Reading the interface of a minibinder for a plasmid stabilization protein

A tyrosine on one of the target's helices is the landmark of this site, with a proline one turn away and a strand and another helix nearby. The target is a plasmid stabilization protein from the Parcubacteria group, or possibly one domain of it. All structures and binding effects here are predicted by computer, not measured at the bench.

Target sequence: MSLDANWELSVDPKVYKELSKIPKDYADKIIGVIESLAFDPYAGDIEKIKDEQCVWRRRVGRYRIFYELYPDSKLVSVFHIEIRGSKTY

Starting binder: HSSSSSSSASSLSIARIESLLAELYAMIDRLDKKGGGFSEEEMFELFEKHREFSRALRGASPEIREEYRSVSRLVLKMMLRLVRKKQ

The predicted pose of the binder on its target:
Amino acid sequence: MSLDANWELSVDPKVYKELSKIPKDYADKIIGVIESLAFDPYAGDIEKIKDEQCVWRRRVGRYRIFYELYPDSKLVSVFHIEIRGSKTY
Amino acid sequence: HSSSSSSSASSLSIARIESLLAELYAMIDRLDKKGGGFSEEEMFELFEKHREFSRALRGASPEIREEYRSVSRLVLKMMLRLVRKKQ
């Protein structure tokens, strides 16, 4: 039953550093969204990144949360937060 | 019925996972008692330990991963609350 299981959530240490640079109000909201990924990583305004293996992006206002999604192991791995739509490469 | 030719490996996986989990709880409790006075280094070490824990879960059987899924989420939730206190 795919909808009964909650997801394992992990957060790259780099994301902690990125969160520390974000104003508290927005950081708190982003943390809430990150926590919510464990319950439903498909919720919200999401997009799968075509040129990356298992990489997804969730939009939260002006912020983008990047995570890897592994459905067969029920794992969500958050590895990057982007403040704007700016390109990272 | 799933057959495991690595029952020793499963036992080692559980032992590793339990050890890392115990360390994570101890670290989180210690940092939480500091109320936000903990250092950047302490937080980085906590996230590094959680990475080790997540890696151990990824290397484990599906049954083990399922068993520890709720605990894994709880630990990370506690860590993220510490991030909010630090800021």
């Amino acid at each position: 039953m795919s909808l009964d299981a909650n997801w394992e959530l992990s957060v790259d240490p780099k994301v902690y550093k990125e969160l520390s640079k974000i104003p508290k109000d927005y950081a708190d909201k982003i943390i809430g969204v990150i926590e919510s990924l464990a319950f439903d990583p498909y919720a919200g305004d999401i997009e799968k990144i075509k040129d990356e293996q298992c990489v997804w992006r969730r939009r939260v206002g002006r912020y983008r949360i990047f995570y890897e999604l592994y459905p067969d192991s029920k794992l969500v791995s958050v590895f990057h937060i982007e403040i704007r739509g700016s390109k990272t490469y | 019925h799933s057959s495991s030719s690595s029952s020793s490996a499963s036992s080692l996986s559980i032992a590793r996972i339990e050890s890392l989990l115990a360390e994570l709880y101890a670290m989180i409790d210690r940092l939480d008692k500091k109320g936000g006075g903990f250092s950047e280094e302490e937080m980085f070490e906590l996230f590094e330990k959680h990475r080790e824990f997540s890696r151990a879960l990824r290397g484990a059987s599906p049954e083990i991963r399922e068993e520890y899924r709720s605990v894994s989420r709880l630990v990370l939730k506690m860590m993220l609350r510490l991030v909010r206190k630090k800021q």

This 87-residue minibinder lays its helix 2 against the target's Y16 and P13, and its helix 3 across target L9, V11 and I31. Each mutant is made from the best design so far, called the parent, and compared with it. Replacements are always in the binder.

Q: Do M43->R, F44->M and K77->Q compromise predicted binding?

A: Yes, they do. In helix 2, M43 rests on target Y16 and F44 on P13, while K77 in helix 3 only grazes target E35. The mutant has no reliable pose to inspect. A charged arginine may suit the tyrosine ring less well than methionine.

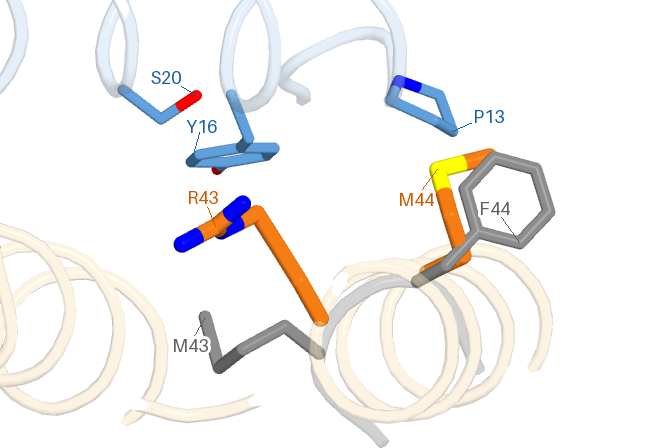
M43->R and F44->M near target P13 and Y16, with old side chains gray, new ones orange and target residues blue. Here and below, any dashes link polar atoms that lie close in one sampled model; the discussion ignores those that don't recur across predictions.

Q: Rank E40->Y, F44->M and K86->M against the parent: which is predicted to bind more strongly?

A: Neither; they look equivalent, so the parent stays. Y40 adds target K17 to its Y16 contact, M44 touches both P13 and Y16, and the loop residue M86 settles against Y16. This extra packing brings no evident gain.

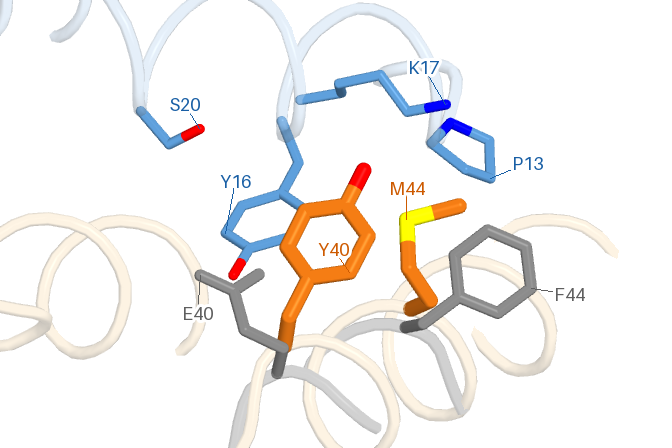
E40->Y and F44->M beside target P13, Y16 and K17.

Q: Can R51->E with L80->K be regarded as beneficial for engaging the target?

A: No, the pair is predicted to be detrimental, and its placement is uncertain. R51 forms a salt bridge with target D12, and L80 lies on target I31. Glutamate would face a like charge and lysine a hydrophobic surface, so either could be responsible.

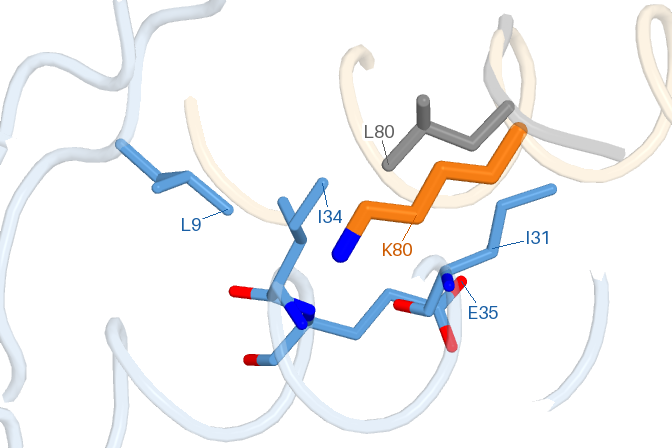
L80->K, laid onto the parent's pose, near target I31, I34 and E35.

Q: Is the binder worse after E40->H, E41->D and S54->V?

A: No, it is predicted to bind far better, and it becomes the parent. H40 keeps the packing on target Y16 and adds a hydrogen bond to it. V54 packs on target S10, which serine only brushed, and binder S72 gains a hydrogen bond to target E8. Position 41 has no steady contact either way. Histidine's polar ring plausibly suits the tyrosine, but the credit cannot be divided.

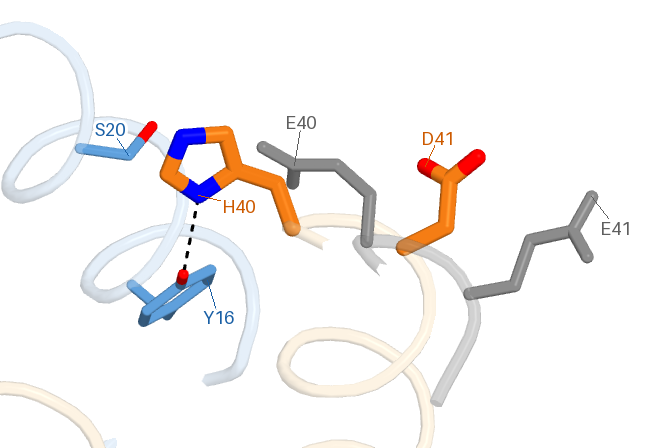
E40->H and E41->D near target Y16 and S20.

Q: Tell me if H40->W with L57->K compromises binding.

A: Yes, predicted binding is compromised. W40 spreads over target P13, Y16 and K17 without the hydrogen bond, and K57 in helix 2 gains a salt bridge with target E8. The pose shifts, taking binder M43 and F47 off Y16, which may cost more than the new contacts return.

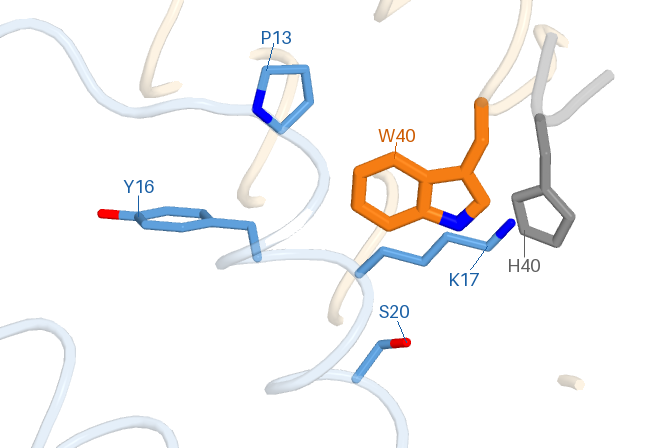
H40->W by target P13, Y16 and K17, with the old binder laid onto the new pose.

Q: Which is predicted to bind more strongly, the parent or a mutant with H40->Y and R51->A?

A: The parent, by a wide margin, and the mutant cannot be placed with confidence. It gives up the histidine that bonds to target Y16, and alanine is probably too short to cover target P13 or reach D12.

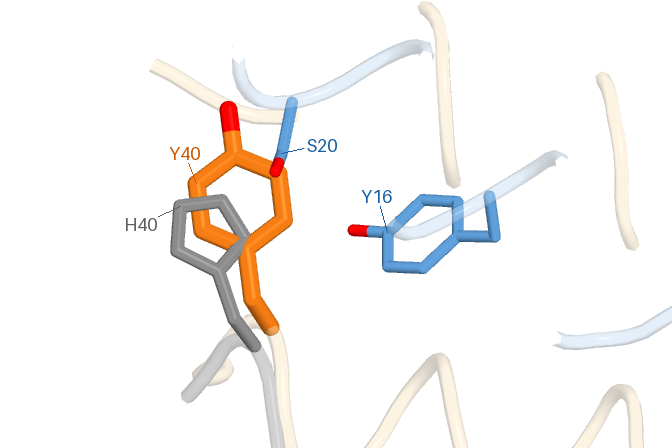
H40->Y near target Y16 and S20.

Q: Are V54->K and V83->Y beneficial?

A: No, they are predicted to be highly detrimental, leaving no trustworthy pose. V54 sits on target S10, and V83 in helix 3 fits between target Y16 and I31. Tyrosine may crowd that space, and a long, charged lysine may not reproduce valine's compact packing.

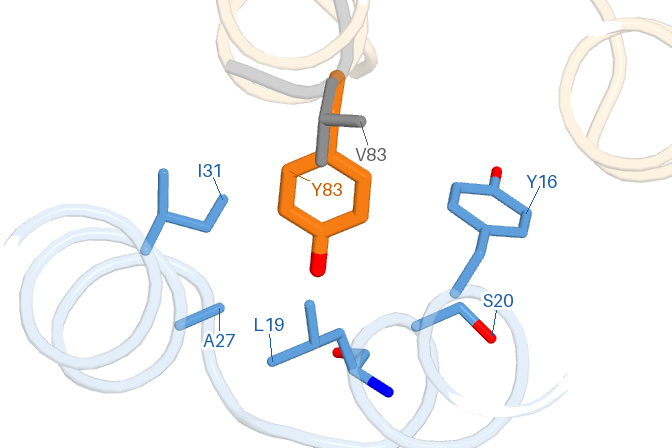
V83->Y among target Y16, L19 and I31.

Q: Does the design bind worse after M43->S and R73->K?

A: Yes, far worse in the prediction, with its position unresolved. R73 in helix 3 only skims target A5, W7, A38 and F39, and lysine keeps its charge. The likelier cause is serine, a small polar substitute for the methionine covering target Y16.

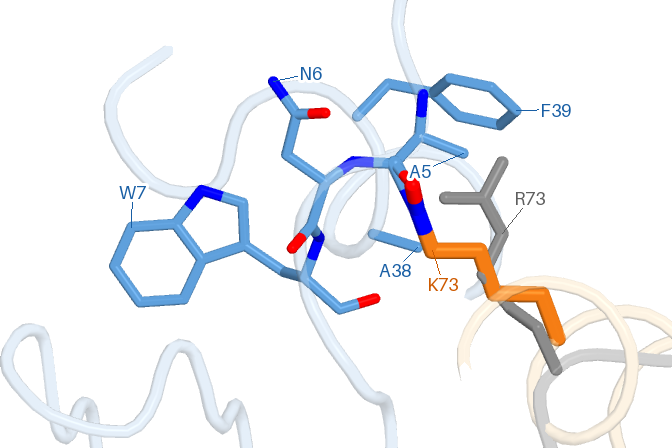
R73->K near target W7, A38 and F39.

Q: Is binding compromised by H40->R and E48->L?

A: Yes, it is predicted to weaken. R40 touches target S20 instead of bonding to and packing on Y16. L48 in helix 2 meets target P13 just as glutamate does, so the lost tyrosine contact is the more visible explanation.

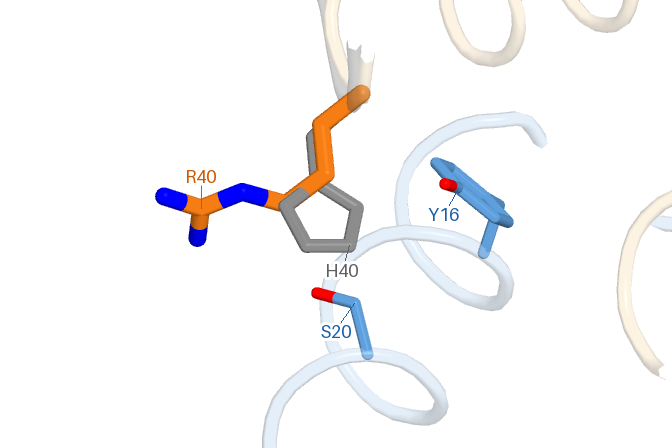
H40->R beside target Y16 and S20.

Q: Rank F47->L, R69->Y and K86->M against the parent.

A: The parent is predicted to bind much more strongly, and no dependable pose emerges for the mutant. F47 in helix 2 spans target V11, P13 and Y16, whereas R69 and K86 only graze target N6 and Y16, respectively. Leucine may not fill the ring's place.

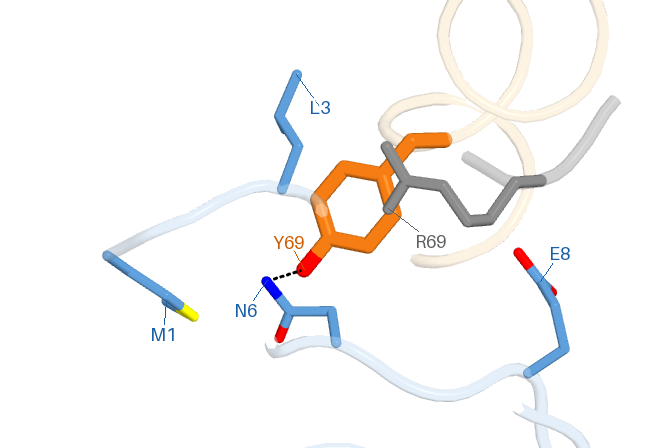
R69->Y near target L3, N6 and E8.

Q: Can F47->W with R84->V be counted as beneficial?

A: No, the predicted harm is large. W47 keeps only target V11. V84 in helix 3 packs on target A27 and I31 but loses arginine's hydrogen bond with K24 and salt bridge with E35. The pose shifts and binder H40 leaves Y16, perhaps because tryptophan is too bulky.

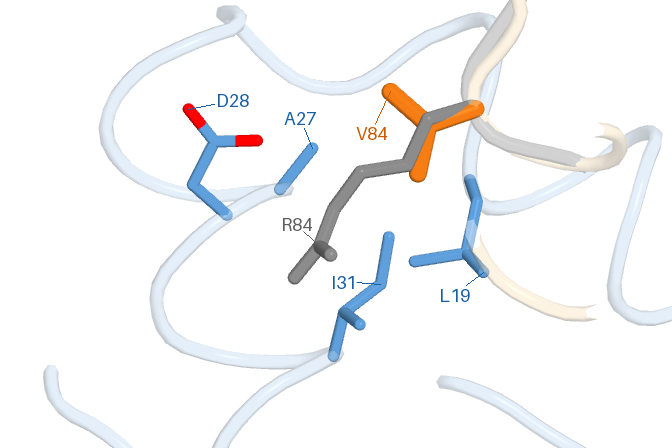
R84->V near target A27, D28 and I31, with the old binder laid onto the new pose.

Q: Is this a worse binder after E48->Q and L80->F?

A: No, it is predicted to bind better, and both replacements are carried forward. Q48 still touches target P13. F80 retains target I31 and E35 and also reaches V11 and I34, suggesting that the ring fills a hydrophobic hollow more fully than leucine.

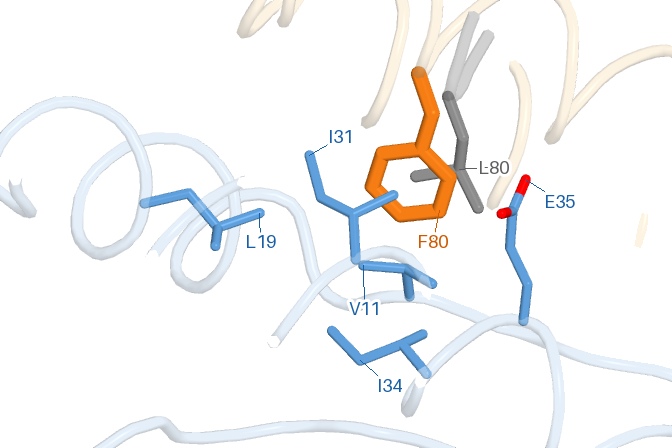
L80->F among target V11, I31, I34 and E35.

Q: Tell me if F47->K with R58->M compromises binding.

A: Yes, severely by prediction, and the mutant finds no convincing pose. Lysine brings a charge to the largely nonpolar patch of target V11, P13 and Y16, a probable mismatch. Replacing R58, which lies on target L75, may also contribute.

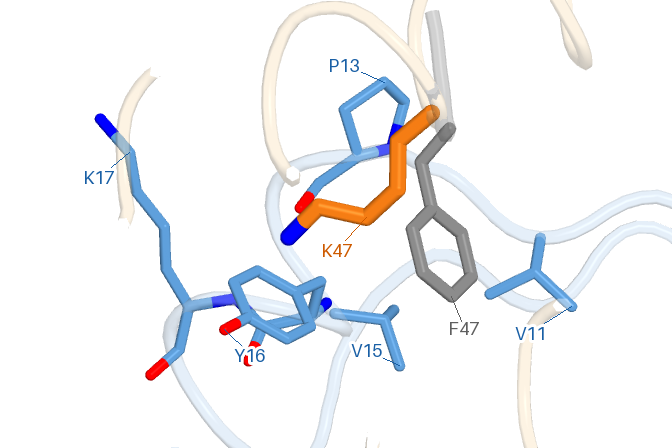
F47->K, laid onto the parent's pose, by target V11, P13 and Y16.

Q: Which ranks higher for predicted binding, the parent or R51->H with R73->F?

A: The mutant appears stronger and becomes the parent. Where arginine made only glancing contact, F73 packs on target A5, L9, E35, A38 and F39, a mostly hydrophobic surface that should welcome a ring. H51 stays on target P13 without the D12 salt bridge, which is evidently dispensable in this combination.

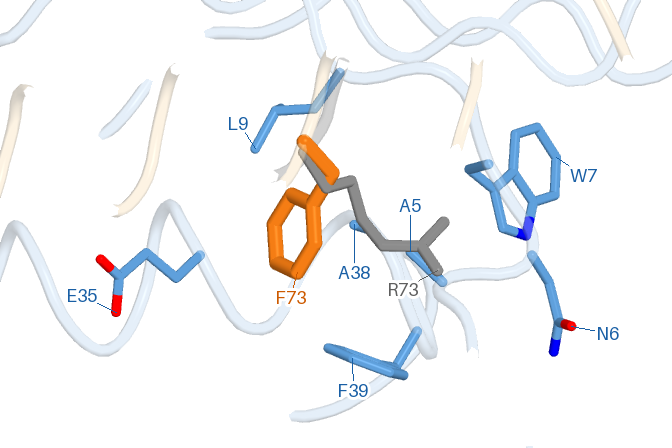
R73->F against target A5, L9, A38 and F39.

Q: Are R58->Q, E67->Q and S70->G beneficial?

A: No, they are predicted to be inconsequential, and are not kept. Q58 stays on target L75 but drops the hydrogen bonds to S73. G70 loses the bond to target D4, binder R69 loses contacts too, and position 67 has no steady partner. These peripheral links seem to matter little.

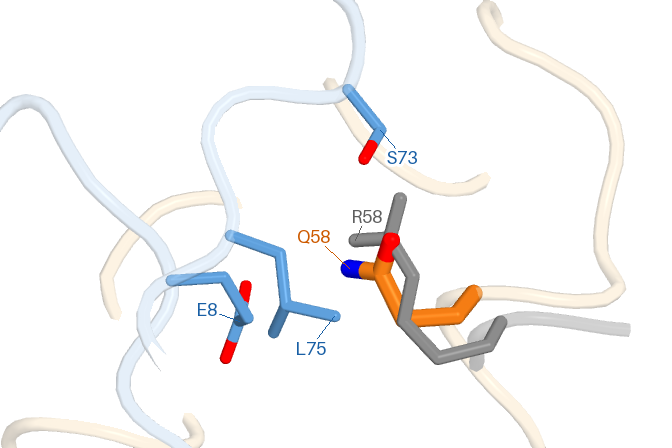
R58->Q near target S73 and L75.

Q: Does the binder fare worse with S19->E and F44->Y?

A: No, predicted binding is about the same, and the parent stands. Position 19 in helix 1 has no lasting contact with the target. Y44 lies on target P13 and K17 as phenylalanine does, so its hydroxyl appears to add nothing.

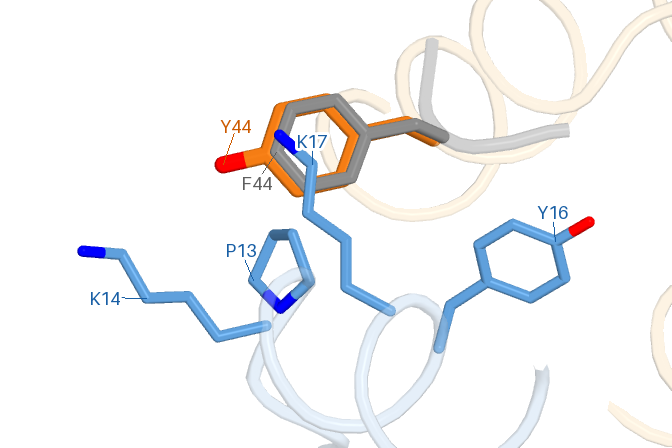
F44->Y beside target P13 and K17.

Q: Do M43->V and F80->L compromise binding?

A: Yes, the prediction is weaker binding. V43 still touches target Y16, but L80 no longer reaches target I34. Smaller side chains probably fill both places less well, and new contacts from binder F44 and Q87 do not compensate.

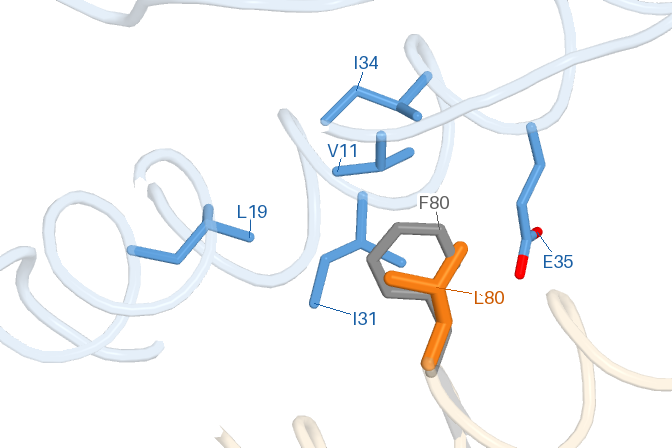
F80->L near target I31, I34 and E35.

Q: Rank F44->Y, H51->Q and K77->Q against the parent.

A: They look equivalent in predicted binding, so the parent remains. Y44 holds target P13 but not K17, Q51 only brushes P13, and Q77 grazes target E35 as lysine does. Binder R84 also loses its bond to the backbone of target D28, at no apparent cost.

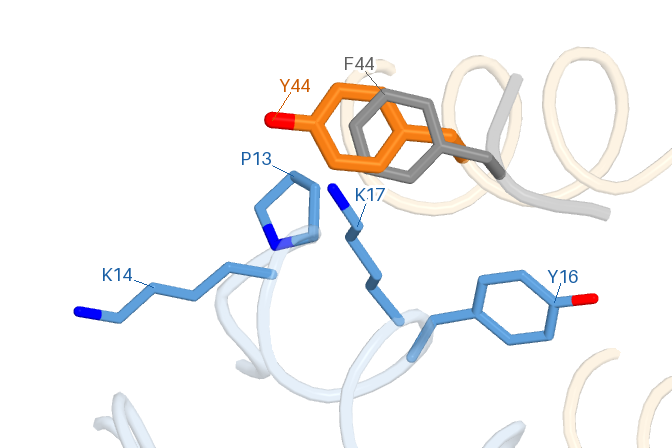
F44->Y near target P13, Y16 and K17.

Q: Can F47->S, V54->I and F73->I be regarded as beneficial?

A: No, they are predicted to be strongly detrimental. S47 loses target V11, I54 moves from target E8 to S10, and I73 trades the whole hydrophobic patch for E8. Binder H40 also loses its bond to Y16. Removing both aromatic rings is the likely cause.

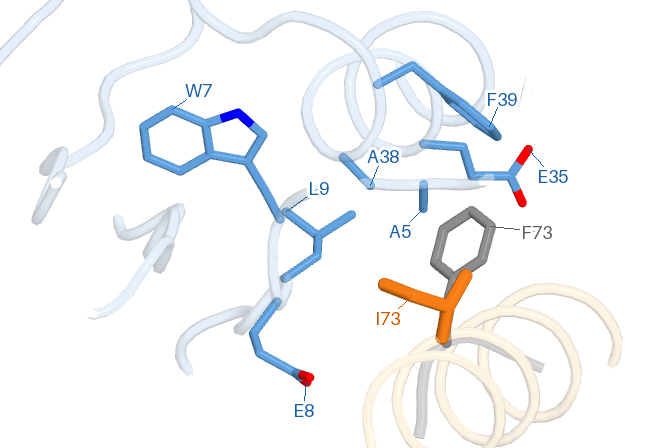
F73->I near target E8, L9, A38 and F39.

The best design carries E40->H, E41->D, E48->Q, R51->H, S54->V, R73->F and L80->F. It is predicted to bind far better than the start, with a confidently modelled interface.

Final binder: HSSSSSSSASSLSIARIESLLAELYAMIDRLDKKGGGFSHDEMFELFQKHHEFVRALRGASPEIREEYRSVSFLVLKMMFRLVRKKQ

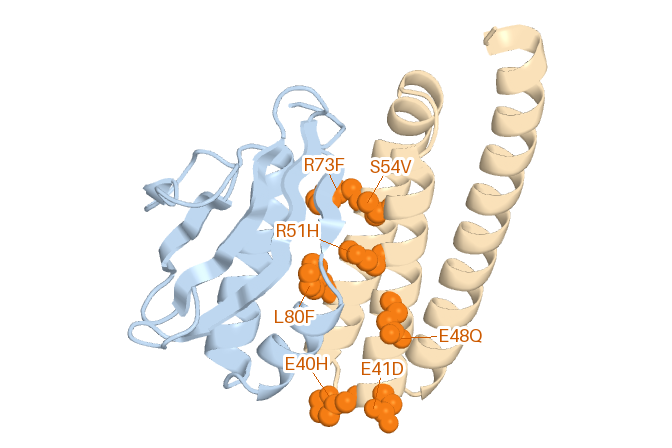
The final complex, with the target pale blue, the binder pale orange and side chains that differ from the start as orange spheres.

The predictions favor phenylalanine at three binder positions: 47 over target V11, P13 and Y16, 80 against target I31 and I34, and 73 on target L9, A38 and F39. Around target Y16 they favor a hydrogen-bonding histidine at 40, methionine at 43 and a compact valine at 83, with another valine at 54 on the target's strand. Binder positions 44, 58, 70 and 77 look more forgiving. Because replacements always come in groups, these preferences are inferences. The changes to avoid appear to be charges on the hydrophobic patches, smaller side chains at 43, 47, 73 or 80, and oversized ones that displace the binder from Y16.